Student: The target is the bacterial ribonuclease VapC.

Target sequence: MTLFLLDTNAVSDLLRRPAGPVAERVRLVGEDNICMSIVVSAELEYGAGKKADRTLERRIEEIRRRIPVMAFEQPADLHYGIIRARLEAKGRQIGANDLFIAAHALALGATLVTDNIREFSRVPDLPIENWLRH

Starting minibinder: SESPRIRRFTRRIYLGQLRKIAVEYAKRSGGRGRASAERVIRMAERALRGENVDPEDLRRNAQRLRRYIEELDPRLAREMEIDIRQLP

Computed backbone of the complex, before any changes:
């Protein structure tokens, strides 16, 4: 069974569109195969706090009851170090939070779900799917 | 404290990682340690199916395999050591 790690944009789509493309794919693959990084959860909290949006805060709480929030633990730090060193050696960079999310996906053996294919395709051996296209 | 659902999810992740590493090593090994890798694969698959697998027996067999992997691929062995520790 394939495990899927949703990035921030994928979870945001699920929150905004409960019958949207991300929600449809979650139903097809099964909720027991879906998780998010603590980094994604933190970005959602920032977004809700910045907007002072109590309805969004409640929706985030509801979705975390359905979708596990995975702690960033070893061996994710090992993957982070490897990815960062390889990208720097090639003169390439990805966003700081995106680097943590990529490392987390590798440590969990998960496929990363993102619409930011350009950034994440730079990470070696990272399986990626885009559930927001089409 | 962690819920039973989260613990089962975490266990599934790290059993899957141990299986994945063992499969990769079996493909690369040229025979050395292949029987050890195949034993870990079978134990992890049984555990993922919900069969009773003694956690200490799994840990012991995984550590034996890790020592073979260290000879070929020390980085993979380091990841495996951590995955063993993370298994609830």
């Amino acid at each position: 069974m394939t495990l899927f790690l949703l990035d921030t944009n994928a979870v945001s789509d699920l929150l905004r569109r409960p019958a949207g493309p991300v929600a449809e794919r979650v139903r097809l693959v099964g909720e027991d195969n879906i998780c998010m990084s603590i980094v994604v959860s933190a970005e959602l909290e920032y977004g809700a706090g910045k907007k002072a949006d109590r309805t969004l805060e409640r929706r985030i709480e509801e979705i975390r009851r359905r979708i596990p929030v995975m702690a960033f633990e070893q061996p994710a730090d090992l993957h982070y170090g490897i990815i960062r060193a390889r990208l720097e050696a090639k003169g390439r960079q990805i966003g700081a939070n995106d680097l943590f999310i990529a490392a987390h996906a590798l440590a969990l053996g998960a496929t990363l779900v993102t619409d930011n294919i350009r950034e994440f395709s730079r990470v070696p051996d990272l399986p990626i799917e885009n559930w927001l296209r089409h | 404290s962690e819920s039973p659902r989260i613990r089962r999810f975490t266990r599934r992740i790290y059993l899957g990682q141990l299986r994945k590493i063992a499969v990769e090593y079996a493909k690369r090994s040229g025979g050395r340690g292949r029987a050890s890798a195949e034993r870990v694969i079978r134990m992890a698959e049984r555990a993922l199916r919900g069969e009773n697998v003694d956690p200490e027996d799994l840990r012991r067999n995984a550590q034996r395999l890790r020592r073979y992997i260290e000879e070929l691929d020390p980085r993979l062995a380091r990841e495996m050591e951590i995955d063993i520790r993370q298994l609830p």

The structures and binding effects here are model predictions, so experiments might show something different.

The first candidate is R5->E. The binder's R5, in helix 1, forms a salt bridge with target D32 and a hydrogen bond to the backbone of target R66. What does reversing its charge do?

Tutor: It ranks worse than the starting design, which remains our template, the best design so far. The variant cannot be placed reliably on the target. Glutamate probably repels D32, and it cannot donate arginine's hydrogen bond.

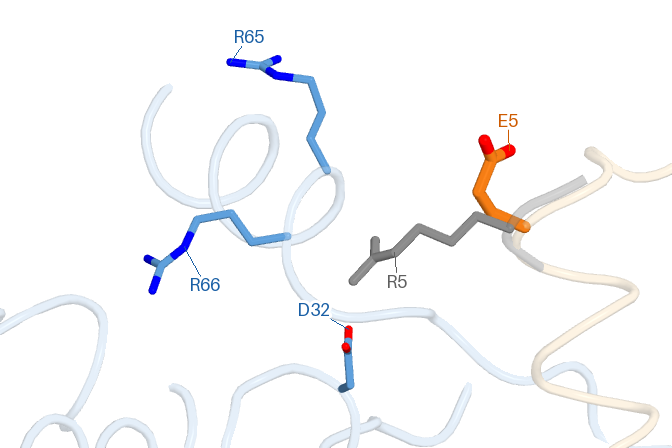
R5->E laid onto the template's pose, with the old side chain gray, the new one orange and target D32, R65 and R66 blue. Throughout, dashed lines are the polar contacts of just the one model drawn; a bond that most other predictions lack is treated as absent in the text.

Student: Binder I13, in the same helix, rests against target L3, M70 and L108. How does I13->E fare?

Tutor: It scores below the template, with no dependable bound structure. The likely cost is pushing a charge into a hydrophobic patch.

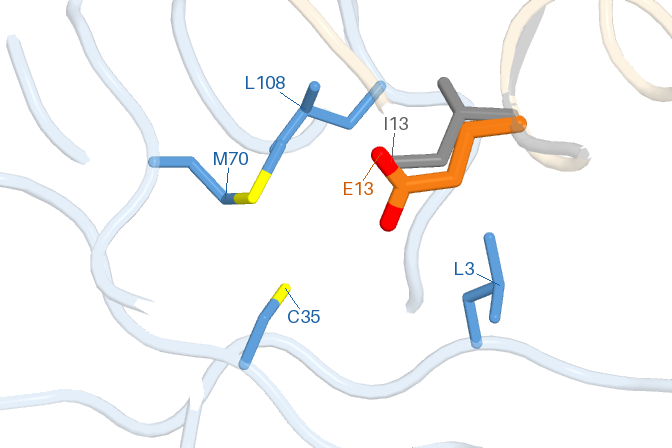
I13->E overlaid on the template's pose, near target L3, C35, M70 and L108.

Student: Binder Q17 hydrogen-bonds to the backbone of target A107 and touches target L108. What about Q17->F?

Tutor: That ranks lower, and its position on the target is uncertain. Phenylalanine cannot make the hydrogen bond, and its ring may fit poorly here.

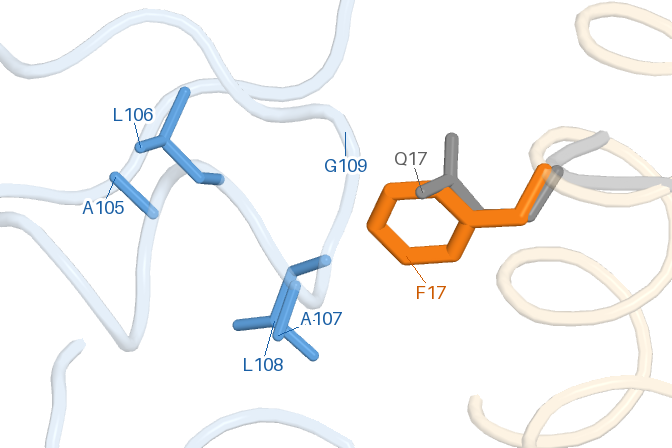
Q17->F placed on the template's pose, beside target L106, A107 and L108.

Student: In helix 4, the binder's I82 lies against target Q74 and P75. What happens with I82->M?

Tutor: The two rank about the same, so the template keeps isoleucine. Methionine touches the same pair, suggesting that either nonpolar shape can cover this surface.

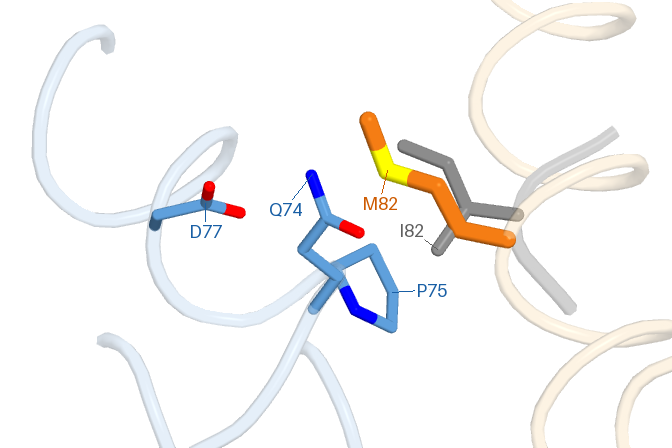
Binder I82->M with target Q74, P75 and D77.

Student: Binder E79 contacts target P75 and hydrogen-bonds to target H79. How does E79->D compare?

Tutor: It ranks worse, and no clear binding arrangement emerges. Aspartate keeps the charge but is one carbon shorter, so it may not reach the histidine.

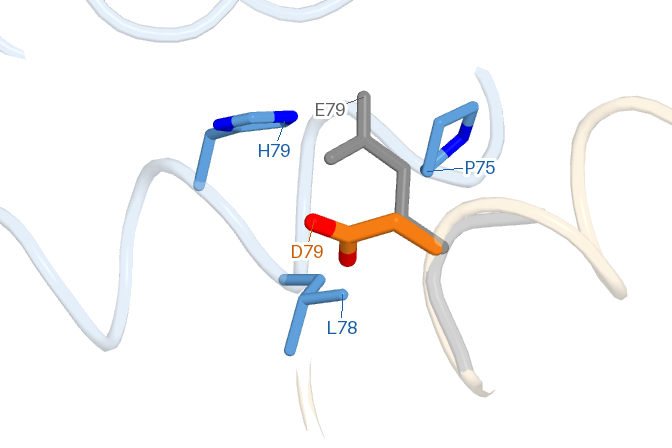
E79->D superimposed on the template's pose, by target P75, L78 and H79.

Student: And E79->G, at that same contact with target P75 and H79?

Tutor: This scores below the template too, again without a reliable placement. Glycine has no side chain to make either contact, and its flexibility may also loosen the helix.

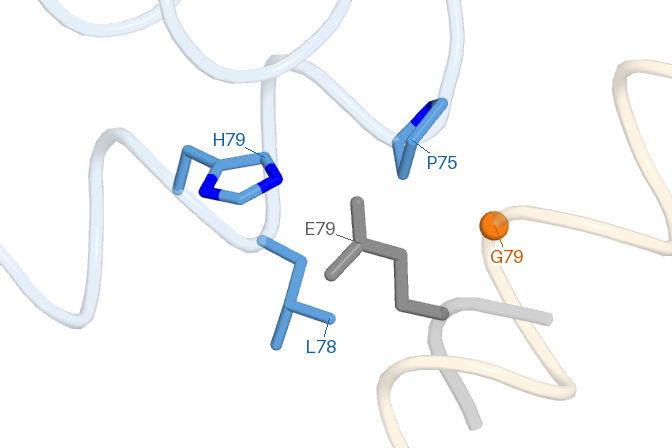
E79->G with target P75, L78 and H79.

Student: Binder D83, in helix 4, only grazes target P75. What does D83->Y do?

Tutor: It ranks better and becomes the template. Tyrosine lies against P75 and hydrogen-bonds to the backbone of target A107, so its ring and polar tip both seem useful. Elsewhere, binder R5 gains contact with target P68, binder Q17 bonds to the backbone of target L106, and binder E79 settles against target H79. Binder Q86 loses its hydrogen bond to the backbone of target Q74.

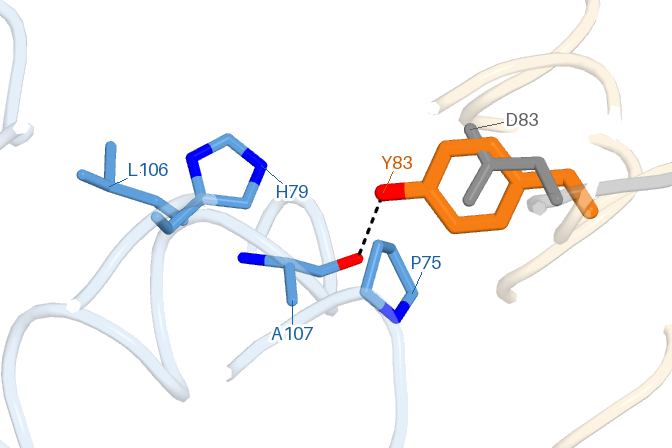
D83->Y with target P75, H79, L106 and A107.

Student: With that tyrosine spanning target P75 and A107, how does Y83->M do?

Tutor: Methionine ranks lower, leaving Y83 in place. The modelled complex is unreliable, but losing both the flat ring and the hydroxyl is a plausible cause.

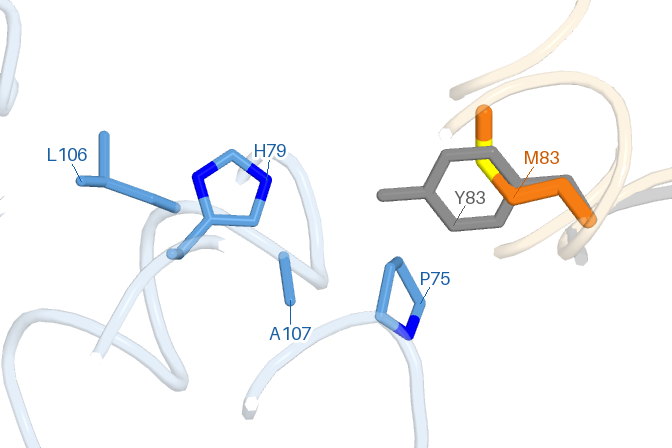
Y83->M beside target P75, H79, L106 and A107.

Student: Back in helix 1, binder F9 sits against target L3, C35 and M70. What comes of F9->G?

Tutor: It ranks far worse, with no trustworthy docked structure. Removing the side chain probably leaves the hydrophobic patch uncovered and destabilizes the helix.

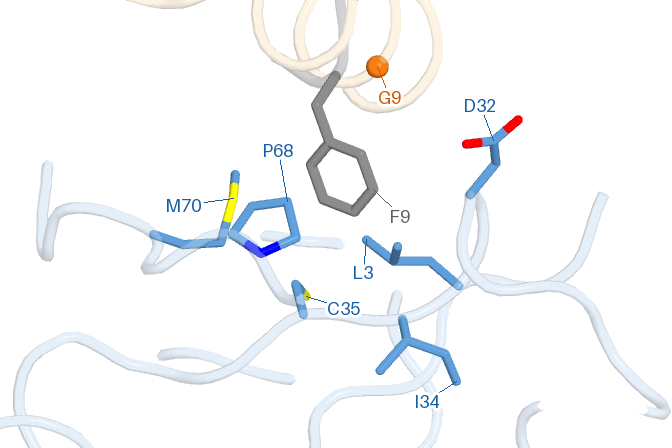
F9->G near target L3, C35, P68 and M70.

Student: What about F9->L, facing the same target L3, C35 and M70?

Tutor: That scores far above the template and is carried forward with Y83. Leucine touches target L3, P68 and M70. It may fit the patch more comfortably than the bulky ring, though the contacts alone don't explain so large a gain.

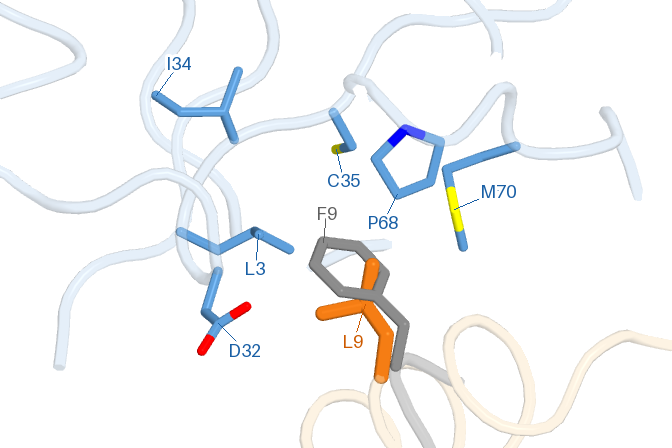
F9->L near target L3, C35, P68 and M70.

Student: Binder Q86 now just brushes target Q74. Does Q86->K make a difference?

Tutor: The ranking is essentially unchanged, and Q86 stays. Lysine does form a salt bridge with target E73, but perhaps the pairing only repays the cost of displacing water.

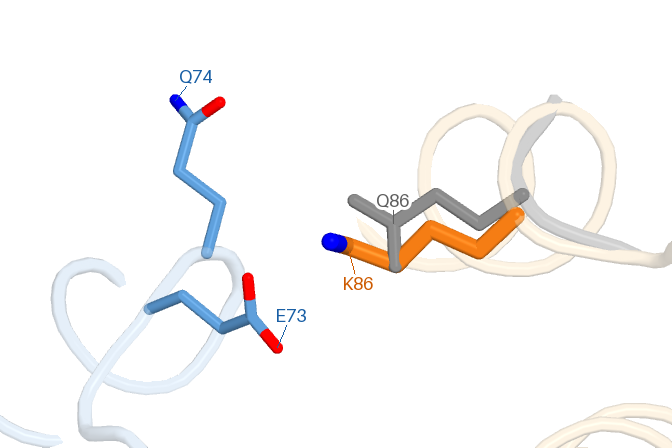
Q86->K with target E73 and Q74.

Student: Binder T10, in helix 1, makes only glancing contact with target M70. How does T10->K rank?

Tutor: Higher, so K10 joins L9 and Y83 in the template. It forms a salt bridge with target E73, which probably accounts for the gain. Lysine at binder position 86 reaches the same partner without benefit, so a bridge's value seems to depend on where it comes from.

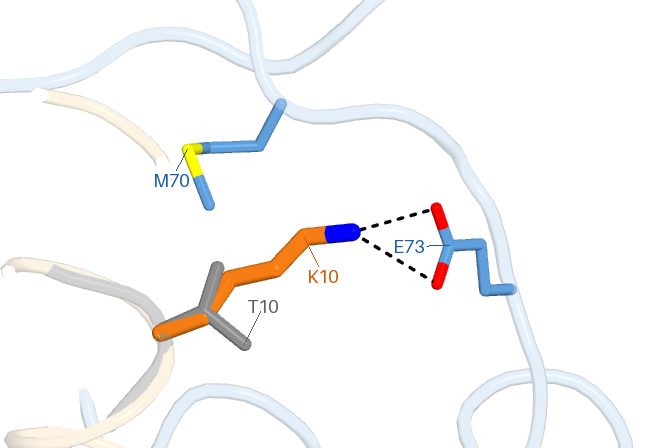
T10->K with target M70 and E73.

Student: Binder R67, in helix 3, has no consistent contact with the target. What about R67->A?

Tutor: It ranks about level with the template and is not kept. Alanine makes no lasting contact either, as expected for a position away from the interface.

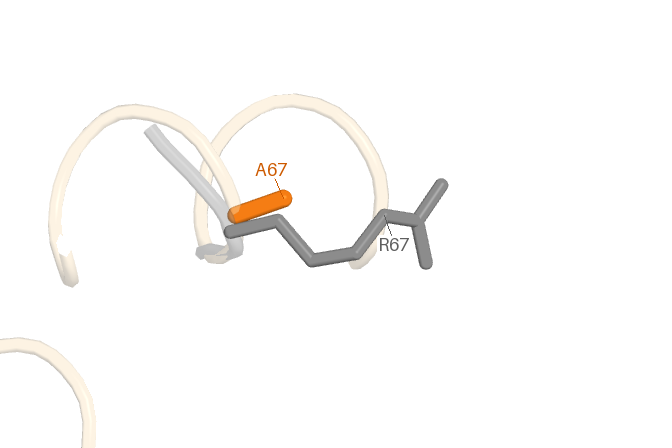
R67->A, with no target residue close enough to be drawn.

Student: Binder I6, in helix 1, leans on target P68. What does I6->M give?

Tutor: Much the same ranking, so I6 remains. Methionine touches target M70 instead, and binder E2 no longer sits near the like charge of target E73. The shifts may simply balance out.

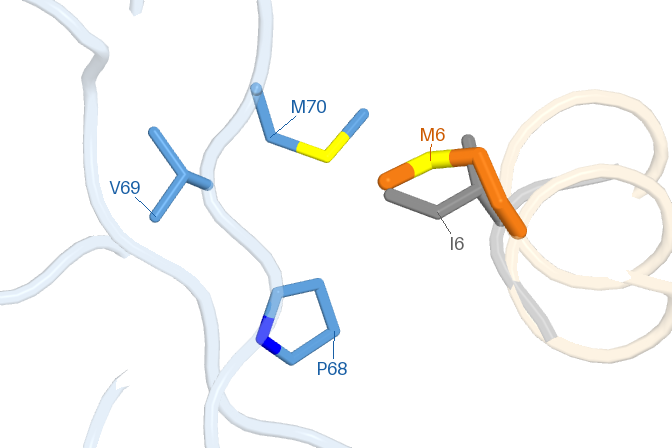
I6->M beside target P68, V69 and M70.

Student: Binder Q17 now hydrogen-bonds to the backbones of target L106 and A107 while touching L108. How does Q17->K compare?

Tutor: Lysine scores below the template. Of those contacts it keeps only the L106 bond. Binder L9 also loses target L3, although binder R5 gains a bond to the backbone of target R65. Given the phenylalanine result too, glutamine's neutral amide appears well matched to this stretch of backbone.

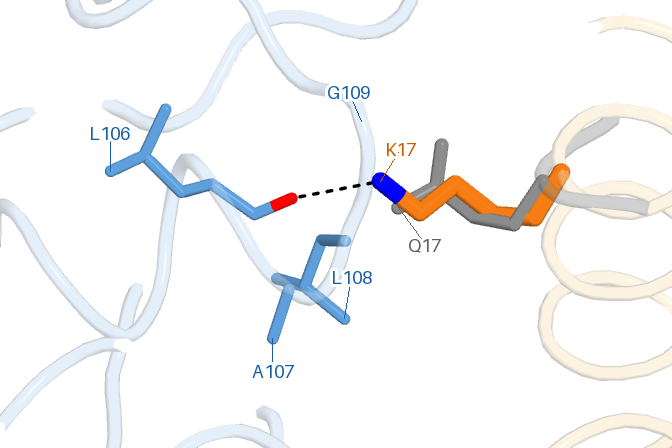
Q17->K with target L106, A107, L108 and G109.

Student: Binder L9 covers target L3, P68 and M70. What happens with its isomer, in L9->I?

Tutor: The candidate ranks worse. Isoleucine keeps P68 and M70 but misses L3, and binder Q17 loses contact with target L108. Branching closer to the backbone probably alters its reach. Across the residues tried here, shape seems to matter beyond hydrophobicity alone.

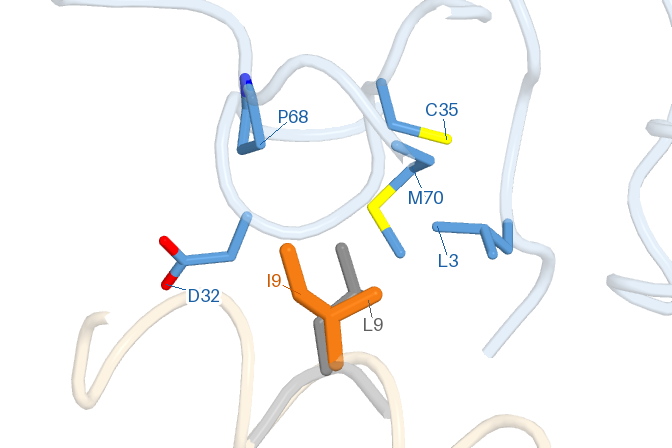
L9->I near target L3, C35, P68 and M70.

Student: Binder E79 rests on target P75 and H79 and hydrogen-bonds to that histidine. How about E79->L?

Tutor: It ranks lower, so glutamate stays. Leucine touches target P75, L78 and H79 but makes no hydrogen bond, and binder Q17 again loses target L108. Together with aspartate and glycine, this suggests the position needs both length and a polar tip.

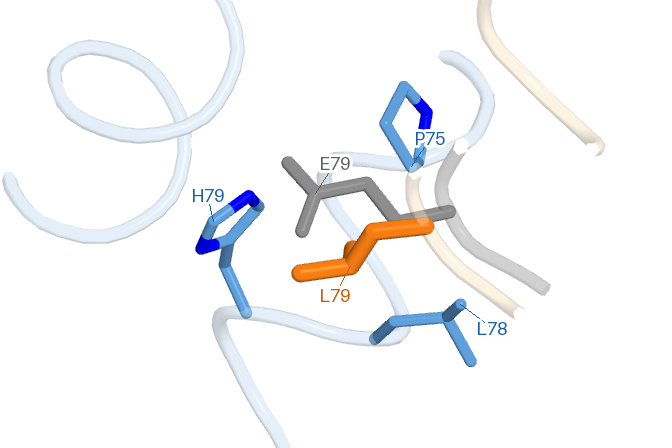
E79->L with target P75, L78 and H79.

Student: The binder's R78, in helix 4, lies against the target's L78. What does R78->L do?

Tutor: It roughly ties with the template, which keeps arginine. The new leucine touches the same target residue, so the contact probably relies on arginine's carbon chain more than its charge.

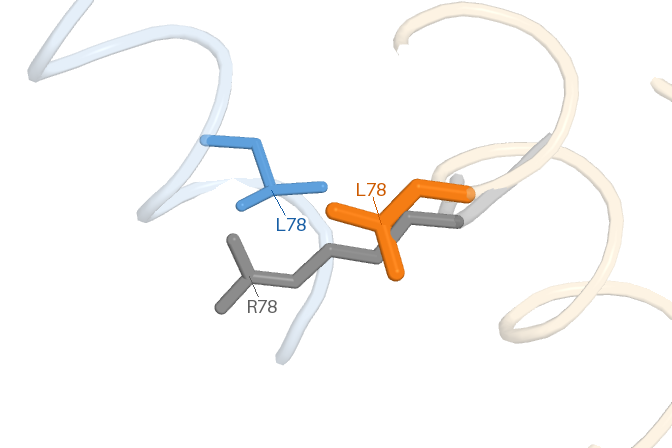
Binder R78->L beside the target's L78.

Student: Which design ranks highest overall?

Tutor: The one carrying F9->L/T10->K/D83->Y. It ranks far better than the start, and its interface is predicted with confidence.

Its sequence: SESPRIRRLKRRIYLGQLRKIAVEYAKRSGGRGRASAERVIRMAERALRGENVDPEDLRRNAQRLRRYIEELDPRLAREMEIYIRQLP

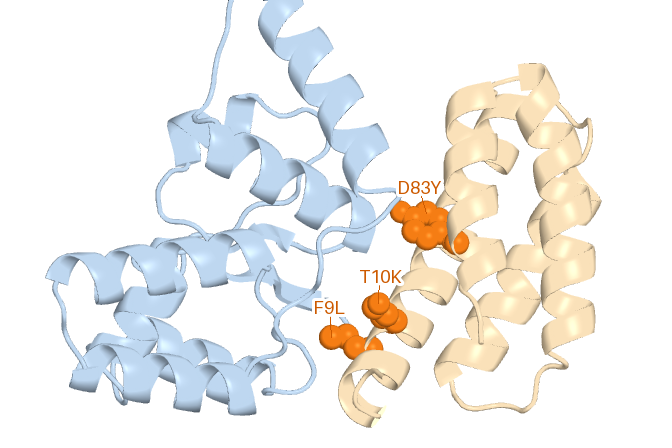
The whole final complex, with the target pale blue, the binder pale orange and the side chains of F9->L/T10->K/D83->Y as orange spheres.

Student: So what does this target want from a binder?

Tutor: The predictions favor two helices that combine fitted hydrophobic contacts with well-placed polar groups. On binder helix 1, they favor leucine at 9 and a nonpolar residue such as isoleucine at 13, covering the target's L3, P68, M70 and L108. Around that patch, binder K10 pairs with target E73, binder R5 bonds to the backbone of target E31 and R66, and binder Q17 to that of target L106 and A107. Binder R12 adds hydrogen bonds, though no candidate tests it.

On helix 4, they favor glutamate at 79 to reach target H79, and tyrosine at 83 to span target P75 and the A107 backbone. Binder positions 6, 67, 78, 82 and 86 each tolerate the one alternative tried.

For predicted binding, the things to avoid are acidic residues at binder positions 5 and 13, glycine at 9 or 79, a poorly fitting shape at 9, and replacements at 17, 79 or 83 that give up their hydrogen bonds.